The target is a calcium-binding EF-hand family protein from cacao, Theobroma cacao, and this sequence may be just one domain of it: MAQFSQRSGQSADALKKKLEGVFNSYAKGGSLNNSQLREAFEHLGAKMPHKETEEAMNYADKNKDNVIRGDEEMNSLVQYALQKGYGEDA

The starting design is a minibinder of 86 residues: QLQLLQELNQLIQELEQLAKISEDGMYIEDIISAGKRQEPEVAEMNYNYYLMKISPTPITPVDILTMKKTEKMIKVLRKLKKLRNQ

Predicted complex (target, then binder):
């Protein structure tokens, strides 16, 4: 079930940009390692930040170097987070 | 109630030390985070995930202590939650 929040009235594009901003704020030198990604998911309200990090890394880390680097992997990470409902206001 | 909060804080401090020396410390950190928020159901979810992750390897003394302290913490969290709902 995918419930898109109606409280803010935001489009999917605006939510995507919000999530990009959050993940980029945790990136150091243009990439996210496991620790940074865990902090980002905790900030976004994940109940199991380390488990969420493992799942997100498995989804988005295309070259399997355990970092999210570059536009392709960042776009995949954001898509994963959108699919899980992250970024919506409570 | 004060005694339960003191016990909770002591258990969290002990788990933080165990997380520093554990190979599975990041999973323990998620348990600790839920404990600090006083969310017993979330703490239990993260504890079950930790148990799943350690199951394929021999259980170490650090694992045994982590399990004992986590189970005590969850009991304290449930008592605190019950008091909040009165």
């Amino acid at each position: 079930m995918a419930q898109f929040s109606q409280r803010s009235g935001q489009s999917a594009d605006a939510l995507k940009k919000k999530l990009e901003g959050v993940f980029n704020s945790y990136a150091k030198g243009g990439s996210l390692n496991n620790s940074q990604l865990r902090e980002a998911f905790e900030h976004l309200g994940a109940k199991m930040p380390h488990k969420e990090t493992e799942e997100a890394m498995n989804y988005a880390d295309k070259n399997k170097d355990n970092v999210i680097r570059g536009d392709e992997e960042m776009n995949s990470l954001v898509q994963y987070a959108l699919q899980k409902g992250y970024g919506e206001d409570a | 109630q004060l005694q339960l909060l003191q016990e909770l804080n002591q258990l969290i401090q002990e788990l933080e030390q165990l997380a520093k020396i554990s190979e599975d410390g990041m999973y323990i950190e998620d348990i600790i985070s839920a404990g600090k928020r006083q969310e017993p159901e979330v703490a239990e979810m993260n504890y079950n995930y930790y148990l799943m992750k350690i199951s394929p390897t021999p259980i170490t003394p650090v694992d045994i202590l982590t399990m004992k302290k986590t189970e005590k913490m969850i009991k304290v969290l449930r008592k605190l939650k019950k008091l909040r709902n009165q």

The site on the target combines helical residues, including R38, E42, P49, H50, K51 and E54, with the loop residues K47 and M48. The binder meets this largely polar surface with its second and third helices. All structures and effects on binding described here come from computation rather than experiment. Each variant is compared with the baseline, the best design up to that point, and every replacement is in the binder.

The binder's E29 only grazes the target's R38. What happens when E29Q removes its charge?

Result: Predicted binding is about the same, and the starting design remains the baseline. Q29 makes a backbone hydrogen bond to the target's R38, and the binder's S33 gains a hydrogen bond to that arginine too. Extra contacts need not add up to a better interface.

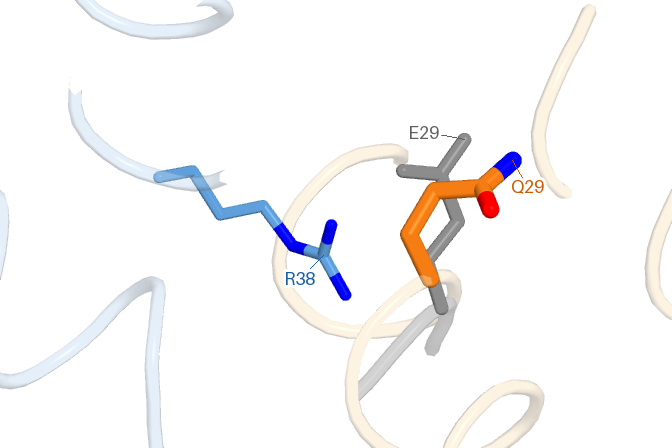
E29Q beside the target's R38, with the old side chain in gray, the new one in orange and the target in blue. Each close-up shows one of several predicted models, with close polar atoms joined by dashes; a bond that most other predictions lack is treated as absent in the text.

The binder's D30 forms a salt bridge with the target's R38, rests against P49 and H50, and hydrogen-bonds to the H50 backbone. How does D30N, an amide of similar shape, compare?

Result: It is predicted to bind worse, and no reliable pose emerges. Asparagine can hydrogen-bond but cannot form a salt bridge, which suggests that the charge matters.

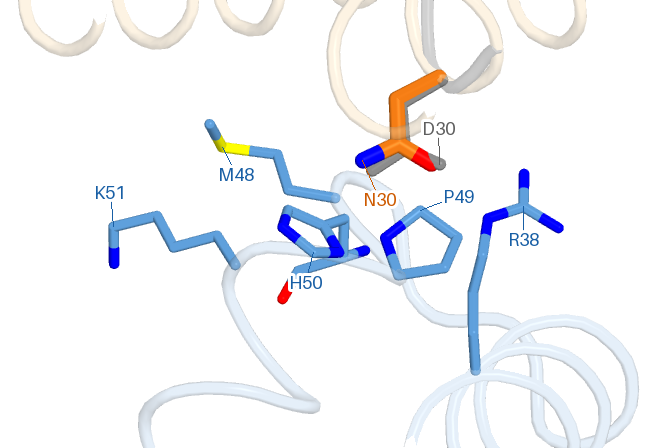
D30N overlaid on the baseline pose, near the target's R38, P49 and H50.

The binder's S33 hydrogen-bonds to the target's E42, while its N46 bonds to the backbone of the target's K47 and lies against M48. What does S33H+N46Y do?

Result: The pair is predicted to destabilize the complex, leaving its geometry uncertain. Rings may fit poorly where small polar groups sat, though either replacement could be responsible.

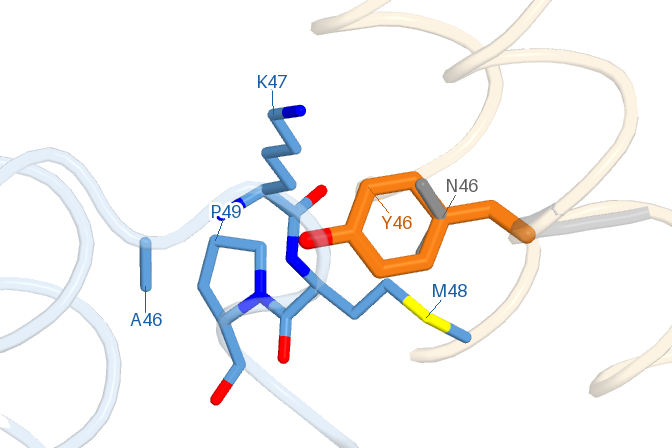
N46Y overlaid on the baseline pose, near the target's K47, M48 and P49.

What if D30A trims the aspartate that contacts the target's R38, P49 and H50 to a methyl group?

Result: This is expected to hurt, and the binder cannot be placed with confidence. Alanine offers neither the charge nor the side-chain hydrogen bond, so the loss probably has the same root as with asparagine.

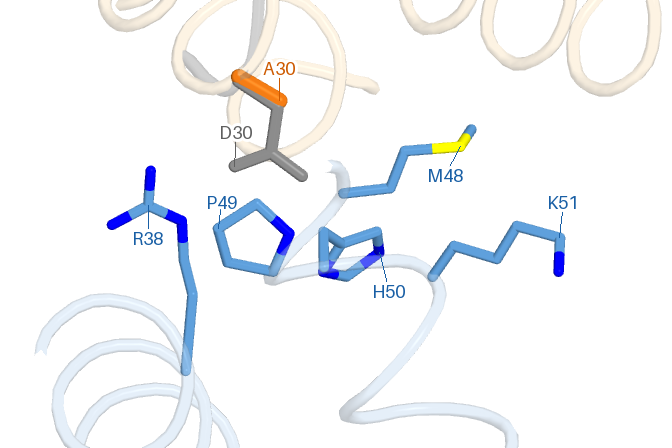
D30A overlaid on the baseline pose, near the target's R38, P49 and H50.

D30E+S33K lengthens the acid paired with the target's R38 and puts lysine in place of the serine bonded to the target's E42. How does it fare?

Result: The variant ranks worse and has no dependable pose, although both charges look complementary on paper. The longer side chains may overshoot their partners, or lysine may be repelled by the target's R38.

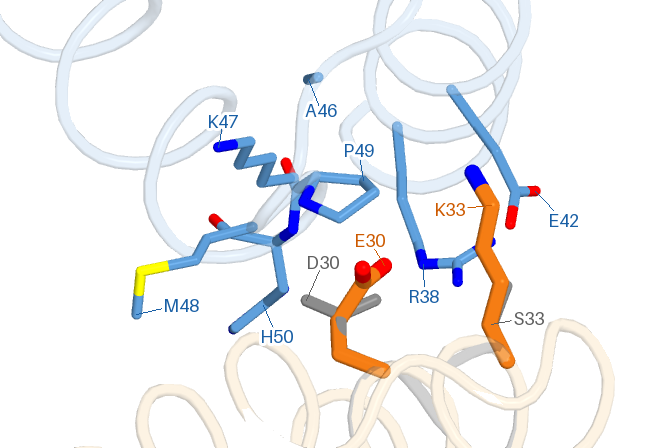
D30E+S33K overlaid on the baseline pose, near the target's R38, E42 and H50.

The binder's M26 lies against the target's R38 and H50, and its K53 forms a salt bridge with the target's E54. What follows from M26K+K53H?

Result: Binding is predicted to be weaker, with the arrangement unresolved. Lysine brings positive charge near an arginine, and the shorter, mostly neutral histidine is unlikely to keep the salt bridge. Either could account for the loss.

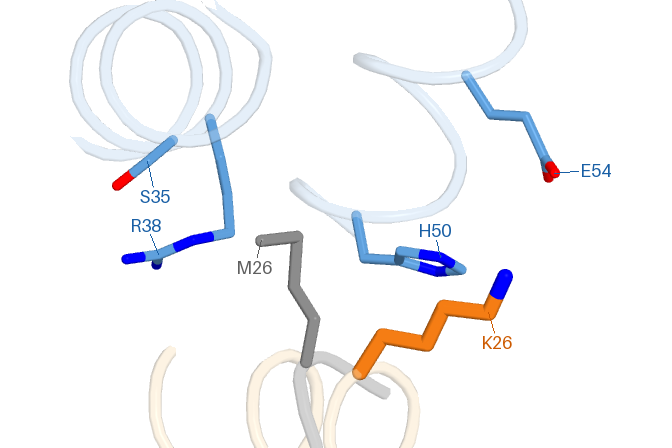
M26K with the target's S35, R38, H50 and E54.

The binder's N46 touches the target's M48 and hydrogen-bonds to the backbone of K47. What does N46E make of this spot beside a lysine?

Result: It is predicted to bind worse, without a trustworthy pose. Asparagine's partner is the backbone, not the lysine's charge. Glutamate is longer and cannot donate a hydrogen bond, so it probably cannot reproduce that contact.

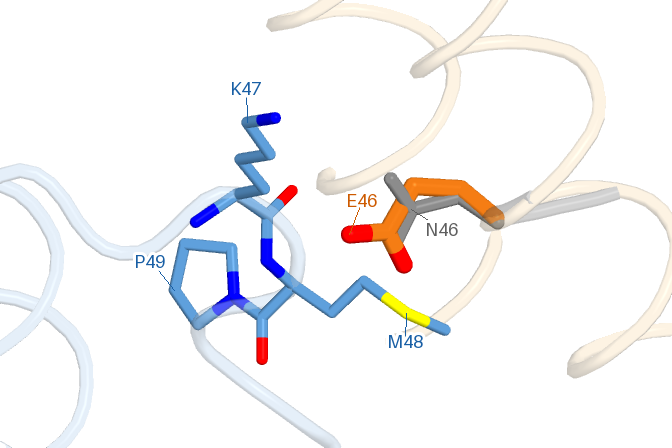
N46E overlaid on the baseline pose, near the target's K47, M48 and P49.

E29Y+D30E alters both acids by the target's R38, the one that brushes it and the one that forms the salt bridge. Does that help or hurt?

Result: It is expected to hurt, and no clear pose is found. Both variants containing D30E lose ground, which hints that reach matters along with charge, but each carries a second replacement that could be at fault.

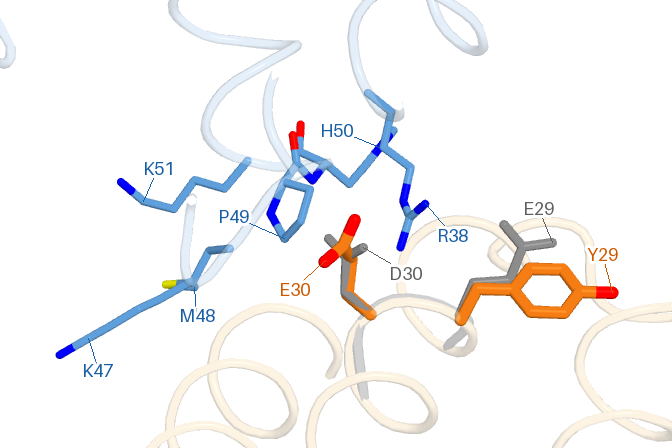
E29Y+D30E overlaid on the baseline pose, near the target's R38, P49 and H50.

The binder's Y49 lies against the target's M48 and K51 and hydrogen-bonds to E54. What happens when D30S+Y49R changes both it and the aspartate paired with the target's R38?

Result: The complex is predicted to be destabilized, and its structure is uncertain. Serine gives up the negative charge, while arginine trades a flat ring for a positive charge near the target's K51. Their effects cannot be separated.

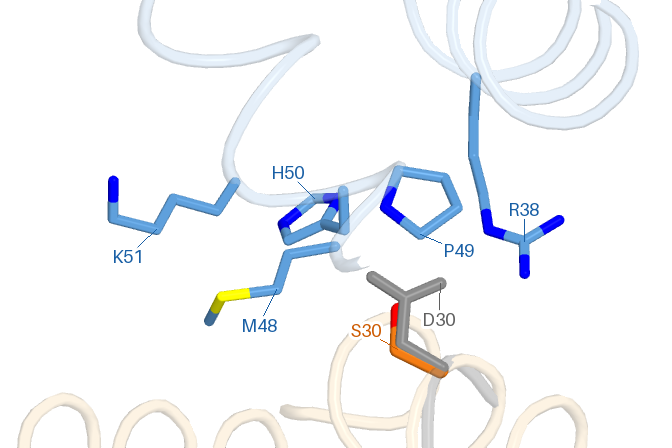
D30S overlaid on the baseline pose, near the target's R38, P49 and H50.

The binder's M26 contacts the target's R38 and H50, whereas its L51 has no lasting contact with the target. How does M26L+L51V compare?

Result: This variant is predicted to bind more tightly and becomes the baseline. L26 keeps both contacts and also meets the target's N34 and S35, while V51 stays off the interface. Branched leucine may fill this patch more snugly than methionine, although an indirect contribution from V51 cannot be excluded.

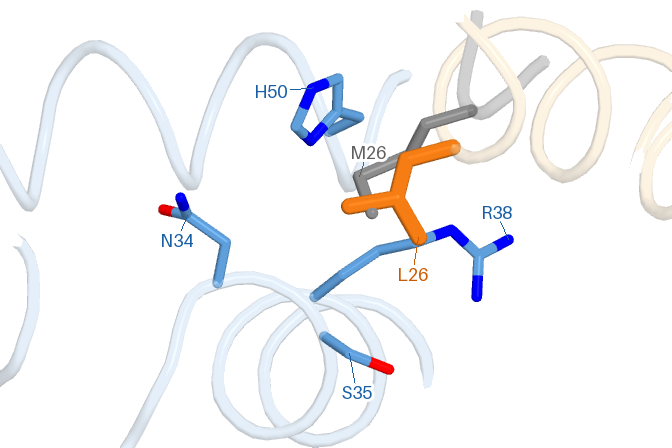
M26L with the target's N34, S35, R38 and H50.

The binder's S33 now hydrogen-bonds to the target's R38 and E42, and its Y49 still touches the target's M48, K51 and E54. What does S33V+Y49G do?

Result: The variant ranks far worse and yields no credible pose. Valine has no hydroxyl to offer, and glycine removes the whole ring and tends to loosen a helix. Either change, or both, could be costly.

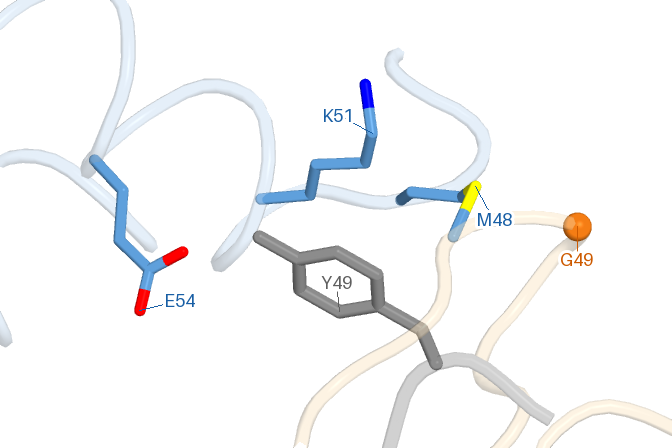
Y49G overlaid on the baseline pose, near the target's M48, K51 and E54.

What if N46R puts a long, positive side chain where asparagine meets the target's K47 backbone and M48?

Result: Much weaker binding is predicted, with no settled pose. Since glutamate also loses here, the sign of the charge is unlikely to be the whole explanation. The position seems to suit a short, neutral amide.

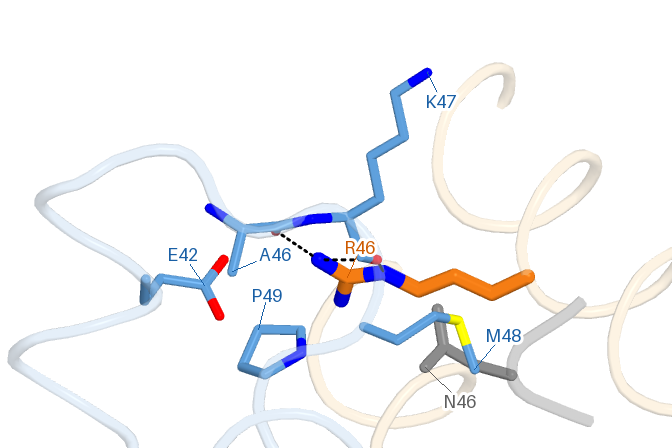
N46R with the target's E42, K47, M48 and P49.

The binder's L26 touches the target's N34, S35, R38 and H50, and its D30 pairs with that same R38. How does the more hydrophobic L26F+D30M fare?

Result: It is expected to hurt badly, and the binder's placement is unclear. Methionine cannot make the aspartate's polar contacts, in keeping with earlier losses at position 30. Phenylalanine may also crowd its patch, but it is not tested alone.

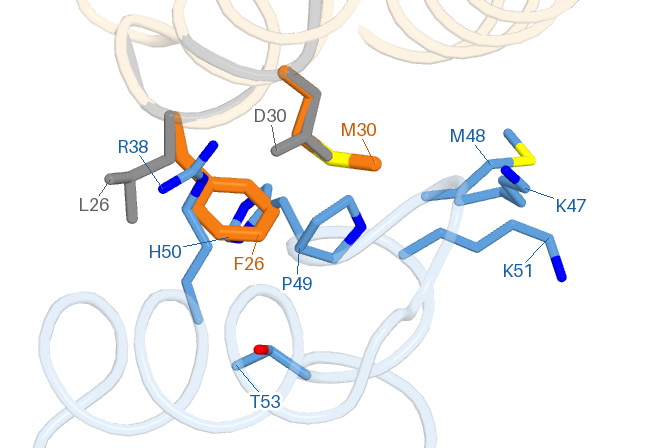
L26F+D30M overlaid on the baseline pose, near the target's R38, P49 and H50.

The binder's N46 still contacts the target's K47 backbone and M48. What does N46E do in a baseline that now carries L26 and V51?

Result: It is predicted to bind far worse, again without a reliable pose. A loss in both backgrounds strengthens the case that asparagine's backbone hydrogen bond is important.

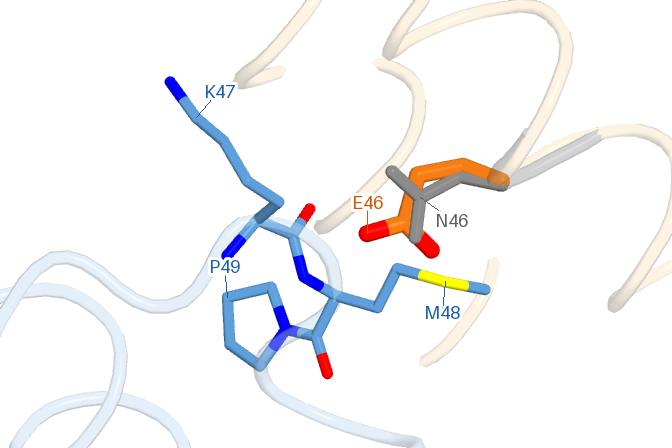
N46E overlaid on the baseline pose, beside the target's K47, M48 and P49.

The binder's E39 sits in a loop and makes no persistent contact with the target. What comes of reversing its charge with E39K?

Result: The reversal is predicted to destabilize the complex greatly, and the pose becomes uncertain. Direct contacts do not explain this. Repulsion from the target's K47 and a disturbed binder loop are both possibilities.

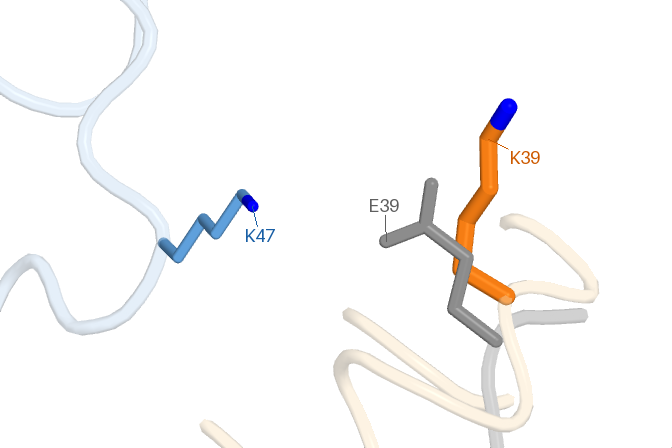
E39K with the target's K47.

The binder's N9, in the first helix, has no steady target contact, and its E29 just brushes the target's R38. What is the effect of N9Q+E29Q?

Result: The pair is predicted to bind better and is carried forward into the baseline. Q29 now rests against the target's R38, while Q9 remains off the interface. Glutamine suits helices better than asparagine, which may help at position 9. E29Q alone made little difference in the starting design, so the gain cannot simply be assigned to it.

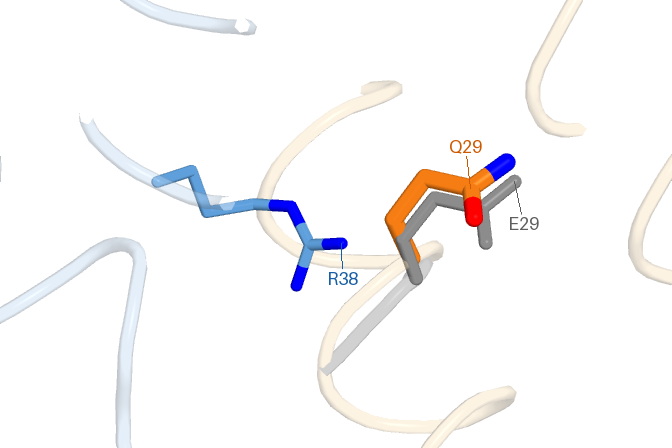
E29Q with the target's R38.

The binder's L26 contacts the target's N34, S35, R38 and H50, while its Y27 lies against the target's H50 and E54 and hydrogen-bonds to the latter. What if L26Y+Y27A moves the ring one position earlier?

Result: The variant ranks far worse. Y26 keeps the target's S35, R38 and H50 but loses N34, and A27 scarcely reaches H50 and loses E54 altogether. A ring at 26 apparently cannot stand in for the one at 27, though the cost may be shared between the replacements.

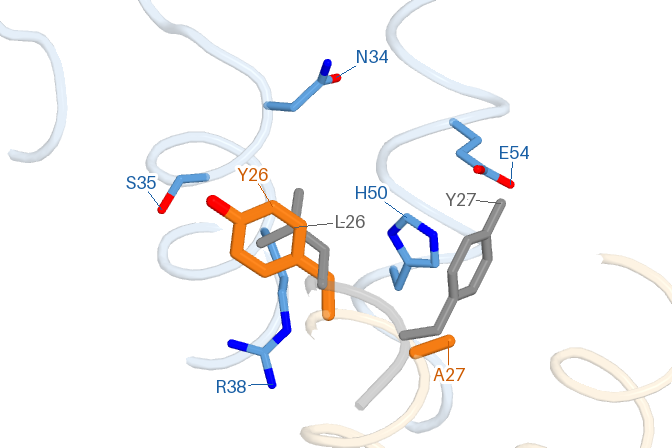
L26Y+Y27A with the target's N34, S35, R38, H50 and E54.

The binder's A19, in the first helix, makes no regular contact with the target. Does A19K matter?

Result: It is expected to help, and this variant becomes the baseline. K19 makes no steady target contact either, so the contacts offer no explanation. An effect on the binder's own fold or overall charge is conceivable.

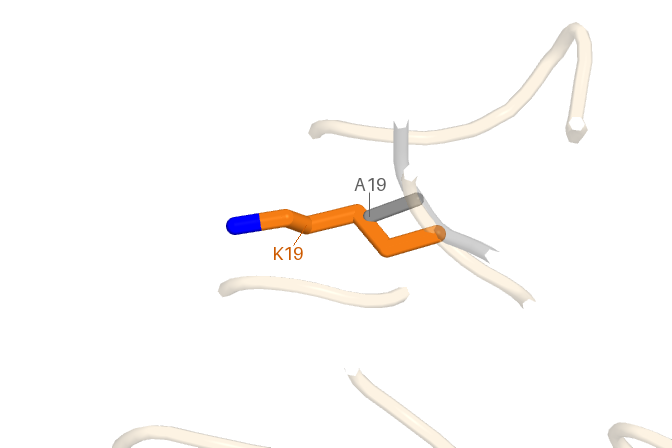
A19K, with no target residue close enough to be drawn.

The binder's V42 rests on the target's K47, and its Y49 contacts the target's M48, K51 and E54. How does V42W+Y49Q compare?

Result: It is predicted to bind much more weakly, with no convincing pose, and is not kept. Tryptophan may be too bulky against the target's loop, and glutamine lacks tyrosine's broad packing surface. Every variant that replaces Y49 loses, though always with a second replacement present.

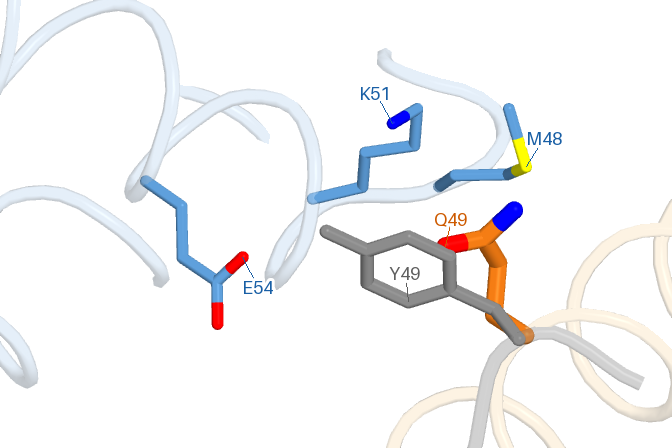
Y49Q overlaid on the baseline pose, near the target's M48, K51 and E54.

The best design carries N9Q+A19K+M26L+E29Q+L51V. It is predicted to bind far better than the starting design, and its modelled interface is confident.

Its sequence is: QLQLLQELQQLIQELEQLKKISEDGLYIQDIISAGKRQEPEVAEMNYNYYVMKISPTPITPVDILTMKKTEKMIKVLRKLKKLRNQ

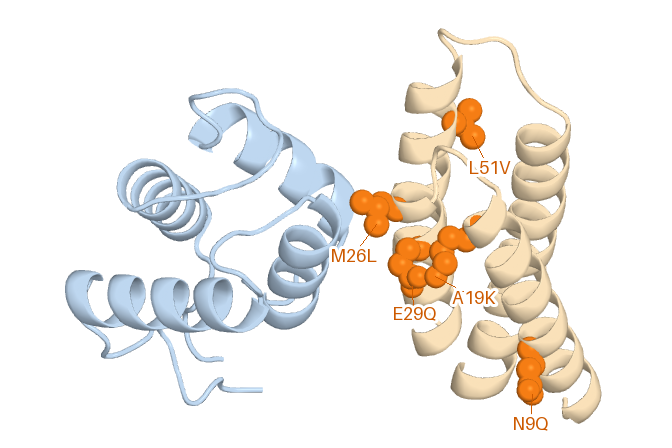
The final complex, with the target in pale blue, the binder in pale orange and the side chains that differ from the start as orange spheres.

For this target, the predictions favor a binder that keeps two short polar side chains: aspartate at 30, for the target's R38 and H50 backbone, and asparagine at 46, for the target's K47 backbone. These have the clearest support, since single replacements at each are predicted to hurt.

The remaining interface is supported by paired replacements or modelled contacts alone. On the binder's second helix, the predictions favor leucine at 26 against the target's N34, S35, R38 and H50, and tyrosine at 27 for H50 and E54. The binder's Q29 lies on the target's R38, its small S33 hydrogen-bonds to R38 and E42, and its R37 forms a salt bridge with the target's E42. On the third helix, the binder's hydrophobic V42 and M45 cover the target's K47 and M48, while its Y49 and K53 converge on the target's E54.

The predictions argue against neutralizing position 30, putting long charged side chains at 46 or reversing the charge at 39. Less directly, they disfavor removing either interface tyrosine or adding bulk at 26, 30, 33 or 42. Positions outside the interface also deserve attention, as the predicted gain from lysine at 19 shows.